The starting design is an 85-residue minibinder that lays two strands along a strand of its target, an SMI1/KNR4 family protein from Bacillota. All the structures here are computed, and every effect on binding is a prediction rather than a measurement.

Target sequence: MERVYVDMSQVDGACVGVFVTGKDVIPAGTTVYSMPVEDRDEEYQRYADEYDIHFIFDDRMVNIDFFTVPWIDIMAWDSEGGYIGTVGGTTDMESDLPICYIDKDRKTYLIAADLKKFLENCKNWKSELKLCEEIEIFTSKEEANKKYTFITYNSPG

Starting binder sequence: SKYIWVPADLKDPEFQKRFRKEISELLGYEELTVAIIVNRSDEEEEIKKFKNDVLDVFSDYEVTGEEIIIMRKKIVIIIKLRKKQ

The predicted pose of the binder on its target:
């Protein structure tokens, strides 16, 4: 089955796409999940101080310098230059989507089966990192586009 | 891979007519995938109406799958369609 990739970071304005399928349409790229800064409290600070999990809030811009296949929704960073994110969908406590870690050298690891389990067991989240071969990291979308076909969005609305 | 992207405005009463014209060449295919991308700030009732307006164009098709991807600023609704026999 042929696959066509959609860069989730590049959609601007409202659009409707229609595709002749026999193909899977696969979300790709990196996005940043930012929480309202008004929700920041002592519990989030404890995650940072005790577990080195720094959740992202909307009072600061976080710039991601890599492109992923499939889509990774980055929700936190650590002190060593790594990032934590949801694989293949939006960060959500009710989601069954896996949680991954991307280290400073851009190796990728599966760290939890879902966000709820990650938060319940985050005390030792780095103790048994298991490489995740299903996530590909590229230095740019241009590099990824050499391997995968991406849909080009028309001008926004 | 044939595909068509159409810019959208949820408040445009002429969108459905324009959309039908722009994608008409695709309405002969057995299977289609429709991706609806809207702003997360759009009102829920307006999104629902827009989705229905889009799907009305595909009256000869049945929905075989739907996925909703919620992003910080966008909602993406992916709808799989198969032509009715």
């Amino acid at each position: 089955m042929e696959r066509v990739y959609v860069d989730m970071s590049q959609v601007d304005g409202a659009c409707v796409g229609v595709f002749v399928t026999g193909k899977d349409v696969i979300p790709a790229g990196t996005t940043v999940y930012s929480m309202p800064v008004e929700d920041r409290d002592e519990e989030y600070q404890r995650y940072a101080d005790e577990y080195d999990i720094h959740f992202i809030f909307d009072d600061r811009m976080v710039n991601i310098d890599f492109f992923t296949v499939p889509w990774i929704d980055i929700m936190a960073w650590d002190s060593e230059g790594g990032y934590i994110g949801t694989v293949g969908g939006t960060t959500d406590m009710e989601s069954d989507l896996p949680i991954c870690y991307i280290d400073k050298d851009r190796k990728t690891y599966l760290i939890a089966a879902d966000l709820k389990k990650f938060l319940e067991n985050c005390k030792n989240w780095k103790s048994e990192l298991k490489l995740c071969e299903e996530i590909e990291i590229f230095t740019s979308k241009e590099e990824a586009n050499k391997k995968y076909t991406f849909i080009t969005y028309n001008s926004p609305g | 891979s044939k595909y068509i992207w159409v810019p959208a405005d949820l408040k445009d009463p002429e969108f459905q007519k324009r959309f039908r014209k722009e994608i008409s060449e695709l309405l002969g295919y057995e299977e289609l995938t429709v991706a609806i991308i809207v702003n997360r700030s759009d009102e829920e009732e307006e999104i629902k109406k827009f989705k229905n307006d889009v799907l009305d164009v595909f009256s000869d098709y049945e929905v075989t799958g739907e996925e909703i991807i919620i992003m910080r600023k966008k909602i993406v609704i992916i709808i799989k369609l198969r032509k009715k026999q």

The binder's first strand, with the loop residues at either end, makes backbone hydrogen bonds to the target's Ala14, Val16, Val18 and Val20. Its second strand bonds to the intervening Cys15, Gly17 and Phe19, so the target strand is held along both edges. On one face, the binder's Phe19, Ile23, Leu26, Phe50, Val54 and Phe58 cover the target's Val16 and Val18. On the other, the binder's Trp5 lies across the target's Cys15, Gly17 and Phe19 and reaches Ile151 and Tyr153. Farther off, the binder's Ile69 and Met71 meet the target's Trp71.

Mutations are always named by binder position. Each trial is built on, and compared with, the running best, which at first is the starting design.

## Trial 1: Position 33

Isoleucine in place of Thr33 is predicted to be tolerated, with little change in rank. Both residues, in the second strand, make a backbone hydrogen bond to the target's Phe19 and rest against it. Both are also branched at the beta carbon, a shape that suits strands, which may be why exchanging a hydroxyl for more hydrocarbon matters so little. The starting design remains the running best.

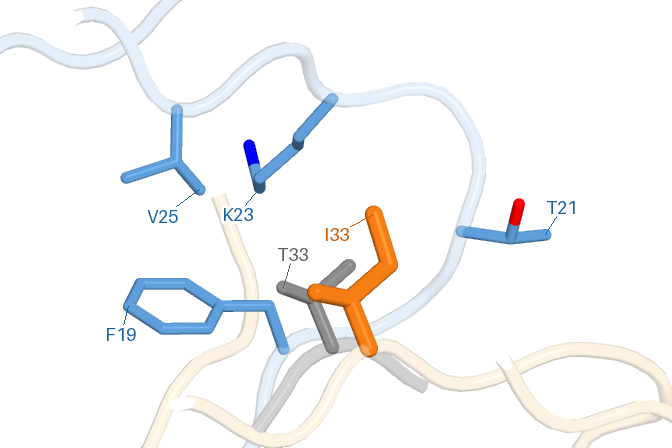
Isoleucine in place of Thr33 near the target's Phe19, Thr21, Lys23 and Val25, with the old side chain gray, the new one orange and target residues blue. These views use one predicted model apiece and draw its polar contacts as dashes; the text goes by what most predictions agree on, which may be fewer bonds.

## Trial 2: Positions 26, 32, 34 and 58

This trial puts isoleucine in place of Leu26, valine in place of Leu32, threonine in place of Val34 and leucine in place of Phe58. The result ranks about level with the running best.

All four sit around the target's Val18. Ile26, in the first helix, keeps that contact and adds the target's Val20, while the shorter Val32 gives up Val20. Thr34 forms a hydrogen bond to the backbone of the target's Gly17, but Leu58 falls out of regular contact. The gains and losses may simply cancel, and none of the mutations is kept.

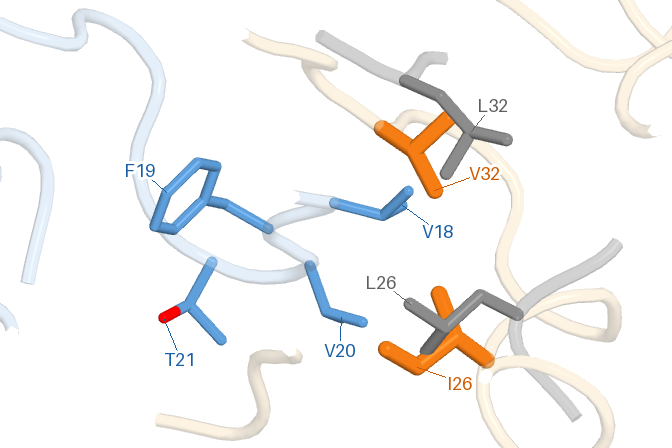
Valine in place of Leu32 and isoleucine in place of Leu26, beside the target's Val18, Phe19, Val20 and Thr21.

## Trial 3: Positions 52 and 70

Lysine in place of Asn52, together with valine in place of Ile70, is computed to be neutral. Position 52, in the second helix, stays clear of the target with either residue. Position 70, in the third strand, bonds to the target's Thr90 through its backbone, which valine can do as readily as isoleucine. The running best is unchanged.

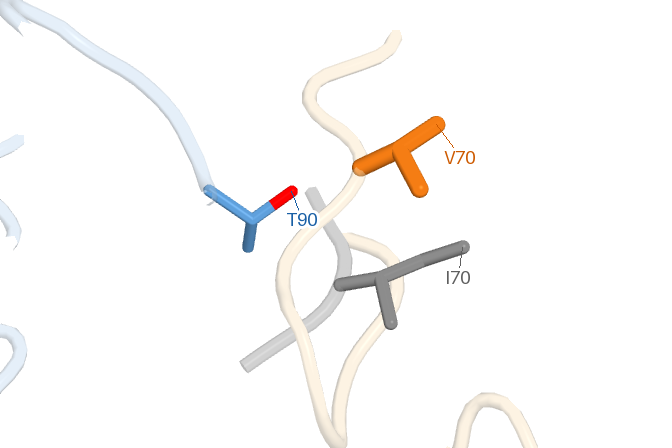
Valine in place of Ile70, next to the target's Thr90.

## Trial 4: Positions 3, 33, 35 and 39

Here the binder has histidine in place of Tyr3, isoleucine in place of Thr33, leucine in place of Ala35 and phenylalanine in place of Asn39. The combination is computed to be favorable.

Ile33 keeps its backbone bond and now leans on the target's Thr21 and Val25. Leu35 retains the bond to the target's Gly17 and reaches Phe19, which alanine did not. Phe39 covers the target's Gly13 and Ala14, where asparagine had no lasting contact. In the first strand, His3 stays against the target's Phe19 but loses Ile151.

More nonpolar coverage from the second strand is a plausible reason for the gain. No single mutation can claim it, though, and Ile33 alone made little difference in trial 1. All four enter the running best.

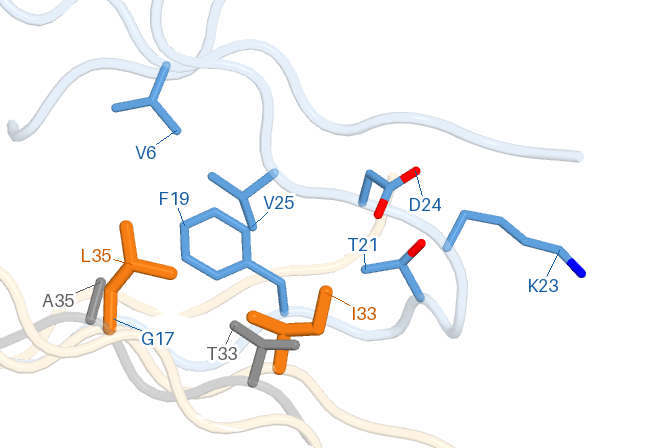
Isoleucine in place of Thr33 and leucine in place of Ala35, with target residues including Gly17, Phe19, Thr21 and Val25.

## Trial 5: Positions 19 and 35

Lysine in place of Phe19, with alanine in place of Leu35, is predicted to be severely damaging. The binder can no longer be placed on the target with any confidence.

The binder's Phe19, in the first helix, had covered the target's Val16 and Val18, and a charged lysine is a poor chemical match for those valines. Alanine also removes the side chain that reached the target's Phe19. Since the starting design docks with Ala35, lysine is the likelier culprit, though it is not tested alone. Both are discarded.

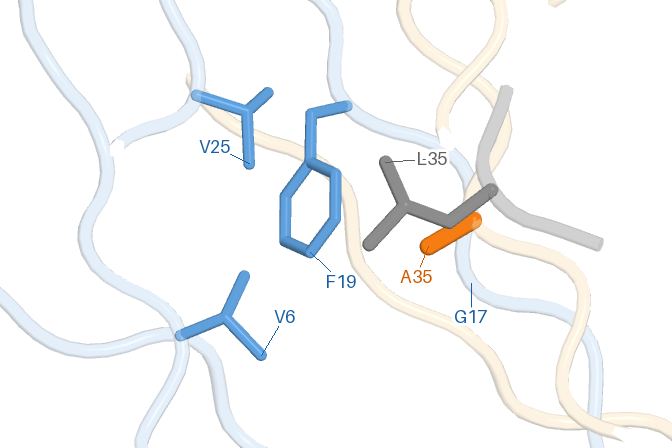
Alanine in place of Leu35, near the target's Val6, Gly17, Phe19 and Val25.

## Trial 6: Positions 1, 23, 39 and 42

A design with aspartate in place of Ser1, valine in place of Ile23, methionine in place of Phe39 and glutamate in place of Asp42 ranks higher.

Where serine only grazed the target's Ile151, Asp1 sits against Thr21 and forms a salt bridge with Lys23. Val23 and Met39 make lighter contact than their predecessors, with the target's Val18 and Ala14 respectively, and loop position 42 remains out of contact.

The binder also settles differently. Backbone bonds to the target's Thr21 and Phe19 pass from the binder's Glu31 and Ile33 to Leu32 and Val34, a slip of one residue. Either the charge pair or the new strand alignment could be helping. All four mutations are carried forward.

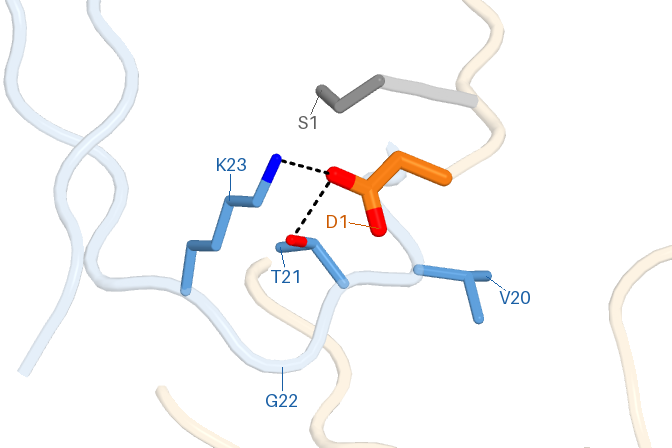
Aspartate in place of Ser1 by the target's Val20, Thr21, Gly22 and Lys23, with the old binder laid onto the new pose.

## Trial 7: Position 5

Phenylalanine in place of Trp5 is computed to be unfavorable. The smaller ring still meets the target's Cys15, Val16 and Tyr153, but loses Val11, Gly17 and Phe19. The binder moves as well, and its Asp1 lets go of the target's Lys23.

Glycine has no side chain, so the target's Gly17 leaves room above the strand, and tryptophan's broad double ring appears to fill it better. Trp5 stays.

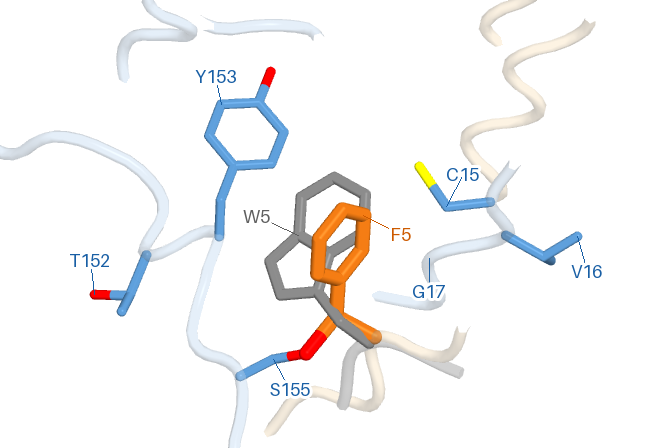
Phenylalanine in place of Trp5 among target residues including Cys15, Val16, Gly17 and Tyr153, with the old binder laid onto the new pose.

## Trial 8: Position 31

Proline in place of Glu31 is predicted to be advantageous. Neither residue holds a contact with the target in this alignment, and the differences appear elsewhere. The binder's Trp5 gains the target's Asn154, its Met71 trades Asp73 for Thr90, and its Ile78 moves from Pro27 to Val25, while its Arg72 loses the target's Tyr33.

These changes offer no clear explanation. Proline restricts backbone motion, so it may steady the loop leading into the second strand. Pro31 joins the running best.

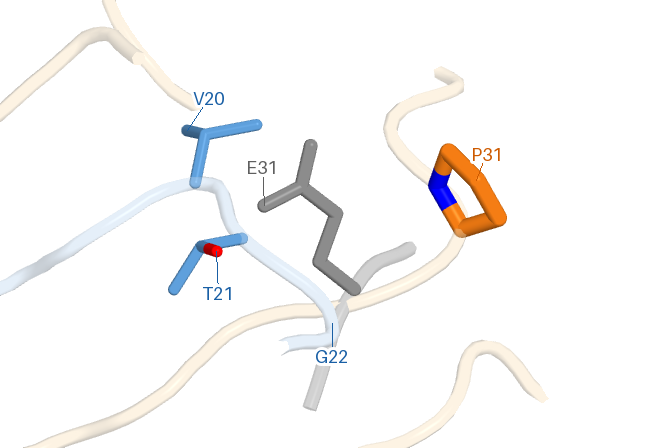
Proline in place of Glu31, near the target's Val20, Thr21 and Gly22.

## Trial 9: Positions 39 and 48

With phenylalanine in place of Met39 and glutamate in place of Lys48, the design ranks much lower. Methionine brushed the target's Gly13 and Ala14, and phenylalanine brushes just Ala14. Position 48, in the second helix, is out of contact before and after. The binder's Trp5 and Ile78 lose their recent contacts with the target's Asn154 and Val25, but such small changes hardly account for so large a drop. The pair is dropped.

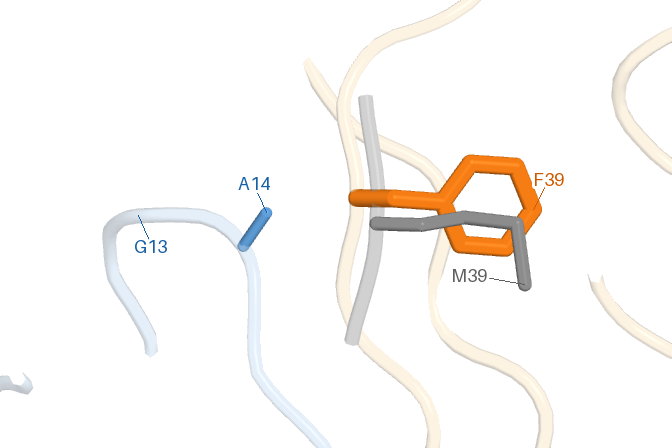
Phenylalanine in place of Met39, beside the target's Gly13 and Ala14.

## Trial 10: Positions 39 and 43

Phenylalanine in place of Met39, this time with proline in place of Glu43, is computed to be favorable. Phe39 now rests properly against the target's Ala14, and the binder's His3 picks up the target's Thr152. Position 43 has no contact with either residue, though proline could stiffen its loop.

The gain comes despite the loss of the salt bridge between the binder's Asp1 and the target's Lys23, so that pairing looks dispensable. Credit cannot be divided between the mutations, and both are kept.

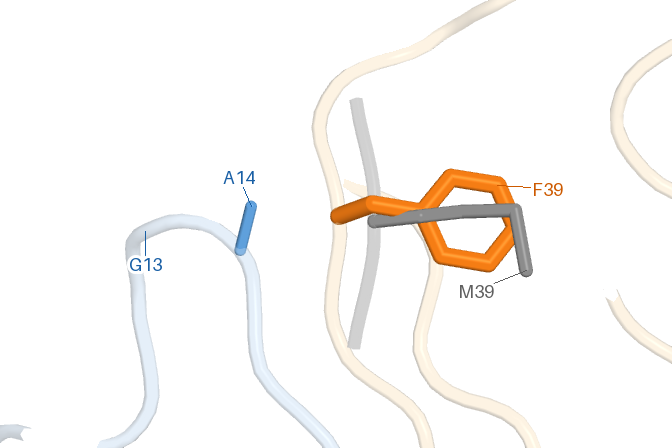
Phenylalanine in place of Met39, shown with the target's Gly13 and Ala14.

## Trial 11: Position 48

On its own, glutamate in place of Lys48 is predicted to be strongly damaging. Neither side chain engages the target, yet the binder's Val23 loses the target's Val18 and its Phe39 loses Ala14.

This points to Glu48 as the likely cause of the drop in trial 9. Reversing the charge might disturb the binder's own helix or its attraction to an acidic target, but the contacts do not establish a mechanism. Lys48 is retained.

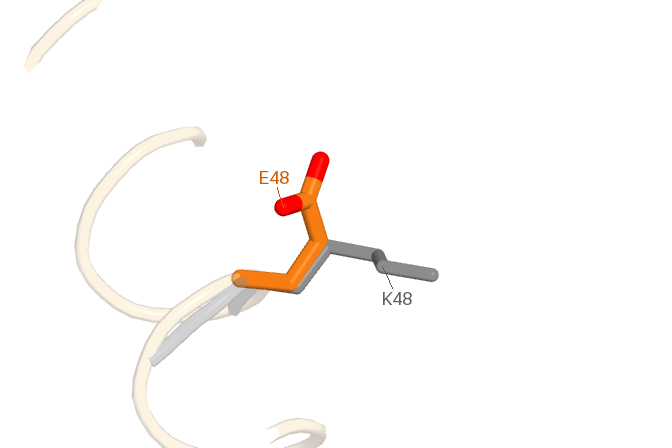
Glutamate in place of Lys48, with the old binder laid onto the new pose and no target residue close enough to draw.

## Trial 12: Position 60

Glycine in place of Asp60 is predicted to be tolerated and leaves the rank about where it was. This loop position lies away from the target with either residue, so removing the side chain presumably costs the interface little. The running best keeps Asp60.

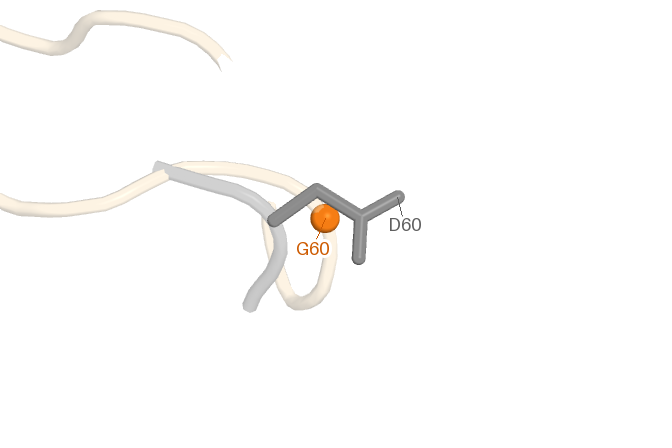
Glycine in place of Asp60, with no target residue near enough to show.

## Trial 13: Position 80

Leucine in place of Lys80 is computed to be highly unfavorable. Lysine, in the fourth strand, formed a salt bridge with the target's Asp24. Leucine cannot pair with that charge and finds no other partner. The binder's Val23 and Phe39 also come away from the target's Val18 and Ala14.

The binder's Asp1 regains its bridge to the target's Lys23 without rescuing the design, which suggests that the Asp24 pairing matters more. Lys80 stays.

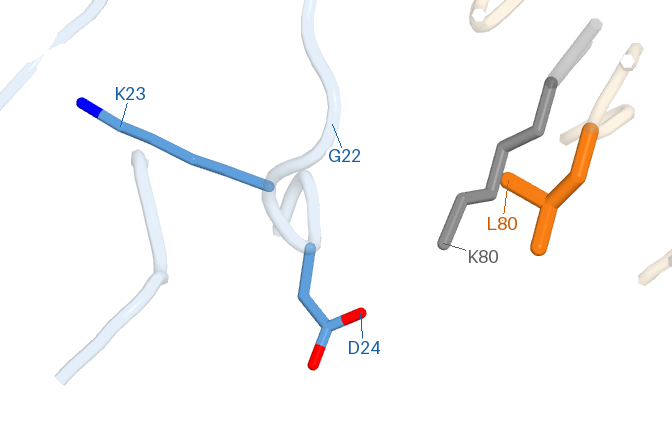
Leucine in place of Lys80, near the target's Gly22, Lys23 and Asp24.

## Trial 14: Positions 35 and 72

The design ranks far lower with threonine in place of Leu35 and tyrosine in place of Arg72, and no reliable docked arrangement emerges. Leu35 had only a light contact with the target's Gly17, while Arg72 reached from its loop to bond with the backbone of the target's Ser34. A stiffer tyrosine may be unable to reproduce that bond, or a polar threonine may unsettle the second strand. The trial cannot separate these possibilities, and neither mutation is adopted.

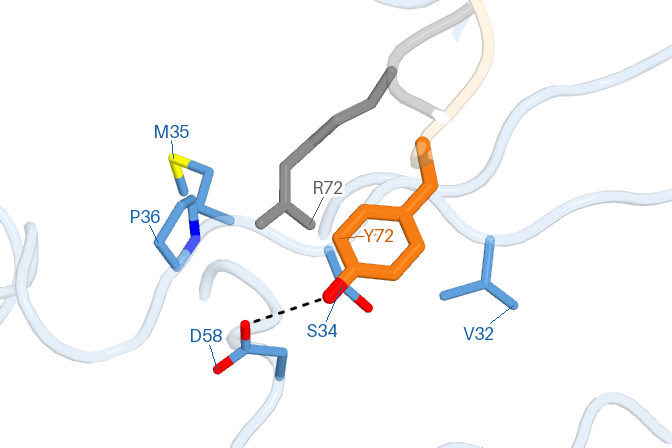
Tyrosine in place of Arg72, with target residues including Ser34, Met35 and Pro36.

## Trial 15: Positions 4, 19, 33 and 36

Glutamate in place of Ile4, tyrosine in place of Phe19, leucine in place of Ile33 and arginine in place of Ile36 are together predicted to be very damaging. The binder's position on the target becomes uncertain.

Ile4 had bonded to the backbone of the target's Val18, the binder's Phe19 covered Val16 and Val18, and Ile33 and Ile36 lightly flanked the same strand. Bringing charges and a hydroxyl to this nonpolar region is a likely problem, as is removing strand-friendly isoleucines, but no one mutation can be blamed. None is kept.

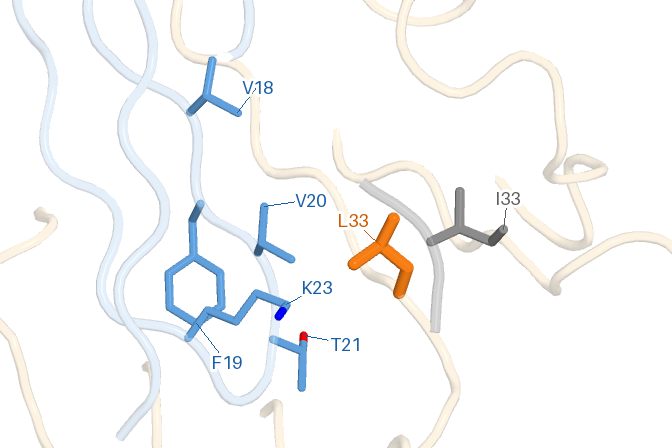
Leucine in place of Ile33, alongside the target's Val18, Phe19, Val20, Thr21 and Lys23.

## What this target wants

The best design overall comes from trial 10. It ranks far higher than the start, and its interface is predicted with confidence. It differs from the start by Asp1, His3, Val23, Pro31, Ile33, Leu35, Phe39, Glu42 and Pro43.

Final binder sequence: DKHIWVPADLKDPEFQKRFRKEVSELLGYEPLIVLIIVFRSEPEEEIKKFKNDVLDVFSDYEVTGEEIIIMRKKIVIIIKLRKKQ

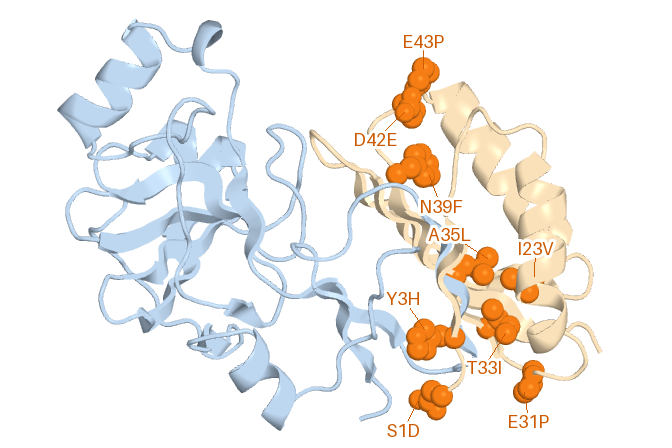
The whole final complex, with the target pale blue, the binder pale orange and side chains that differ from the start as orange spheres.

The predictions favor a binder that pairs with the target strand from Ala14 to Val20, here through the backbone of binder positions 2, 4, 6 and 8. On one face they favor tryptophan at binder position 5, spanning the target's Gly17 between Cys15 and Phe19 and reaching Tyr153. On the other, nonpolar side chains at binder positions 19, 23, 26, 50, 54 and 58 cover the target's Val16 and Val18.

Around that core, the best predicted design sets its Phe39 against the target's Ala14 and its Ile69 and Met71 against Trp71. Its Arg72 bonds to the backbone of the target's Ser34, and its Lys80 pairs with Asp24. Proline is favored at binder position 31, and possibly at 43.

The predictions argue against shrinking the binder's Trp5, swapping its Lys80 for a nonpolar residue, or making its Lys48 acidic, even though that residue lies outside the interface. Less certainly, because such mutations come only in groups, they also argue against bringing charge onto the valine patch at the center of the site.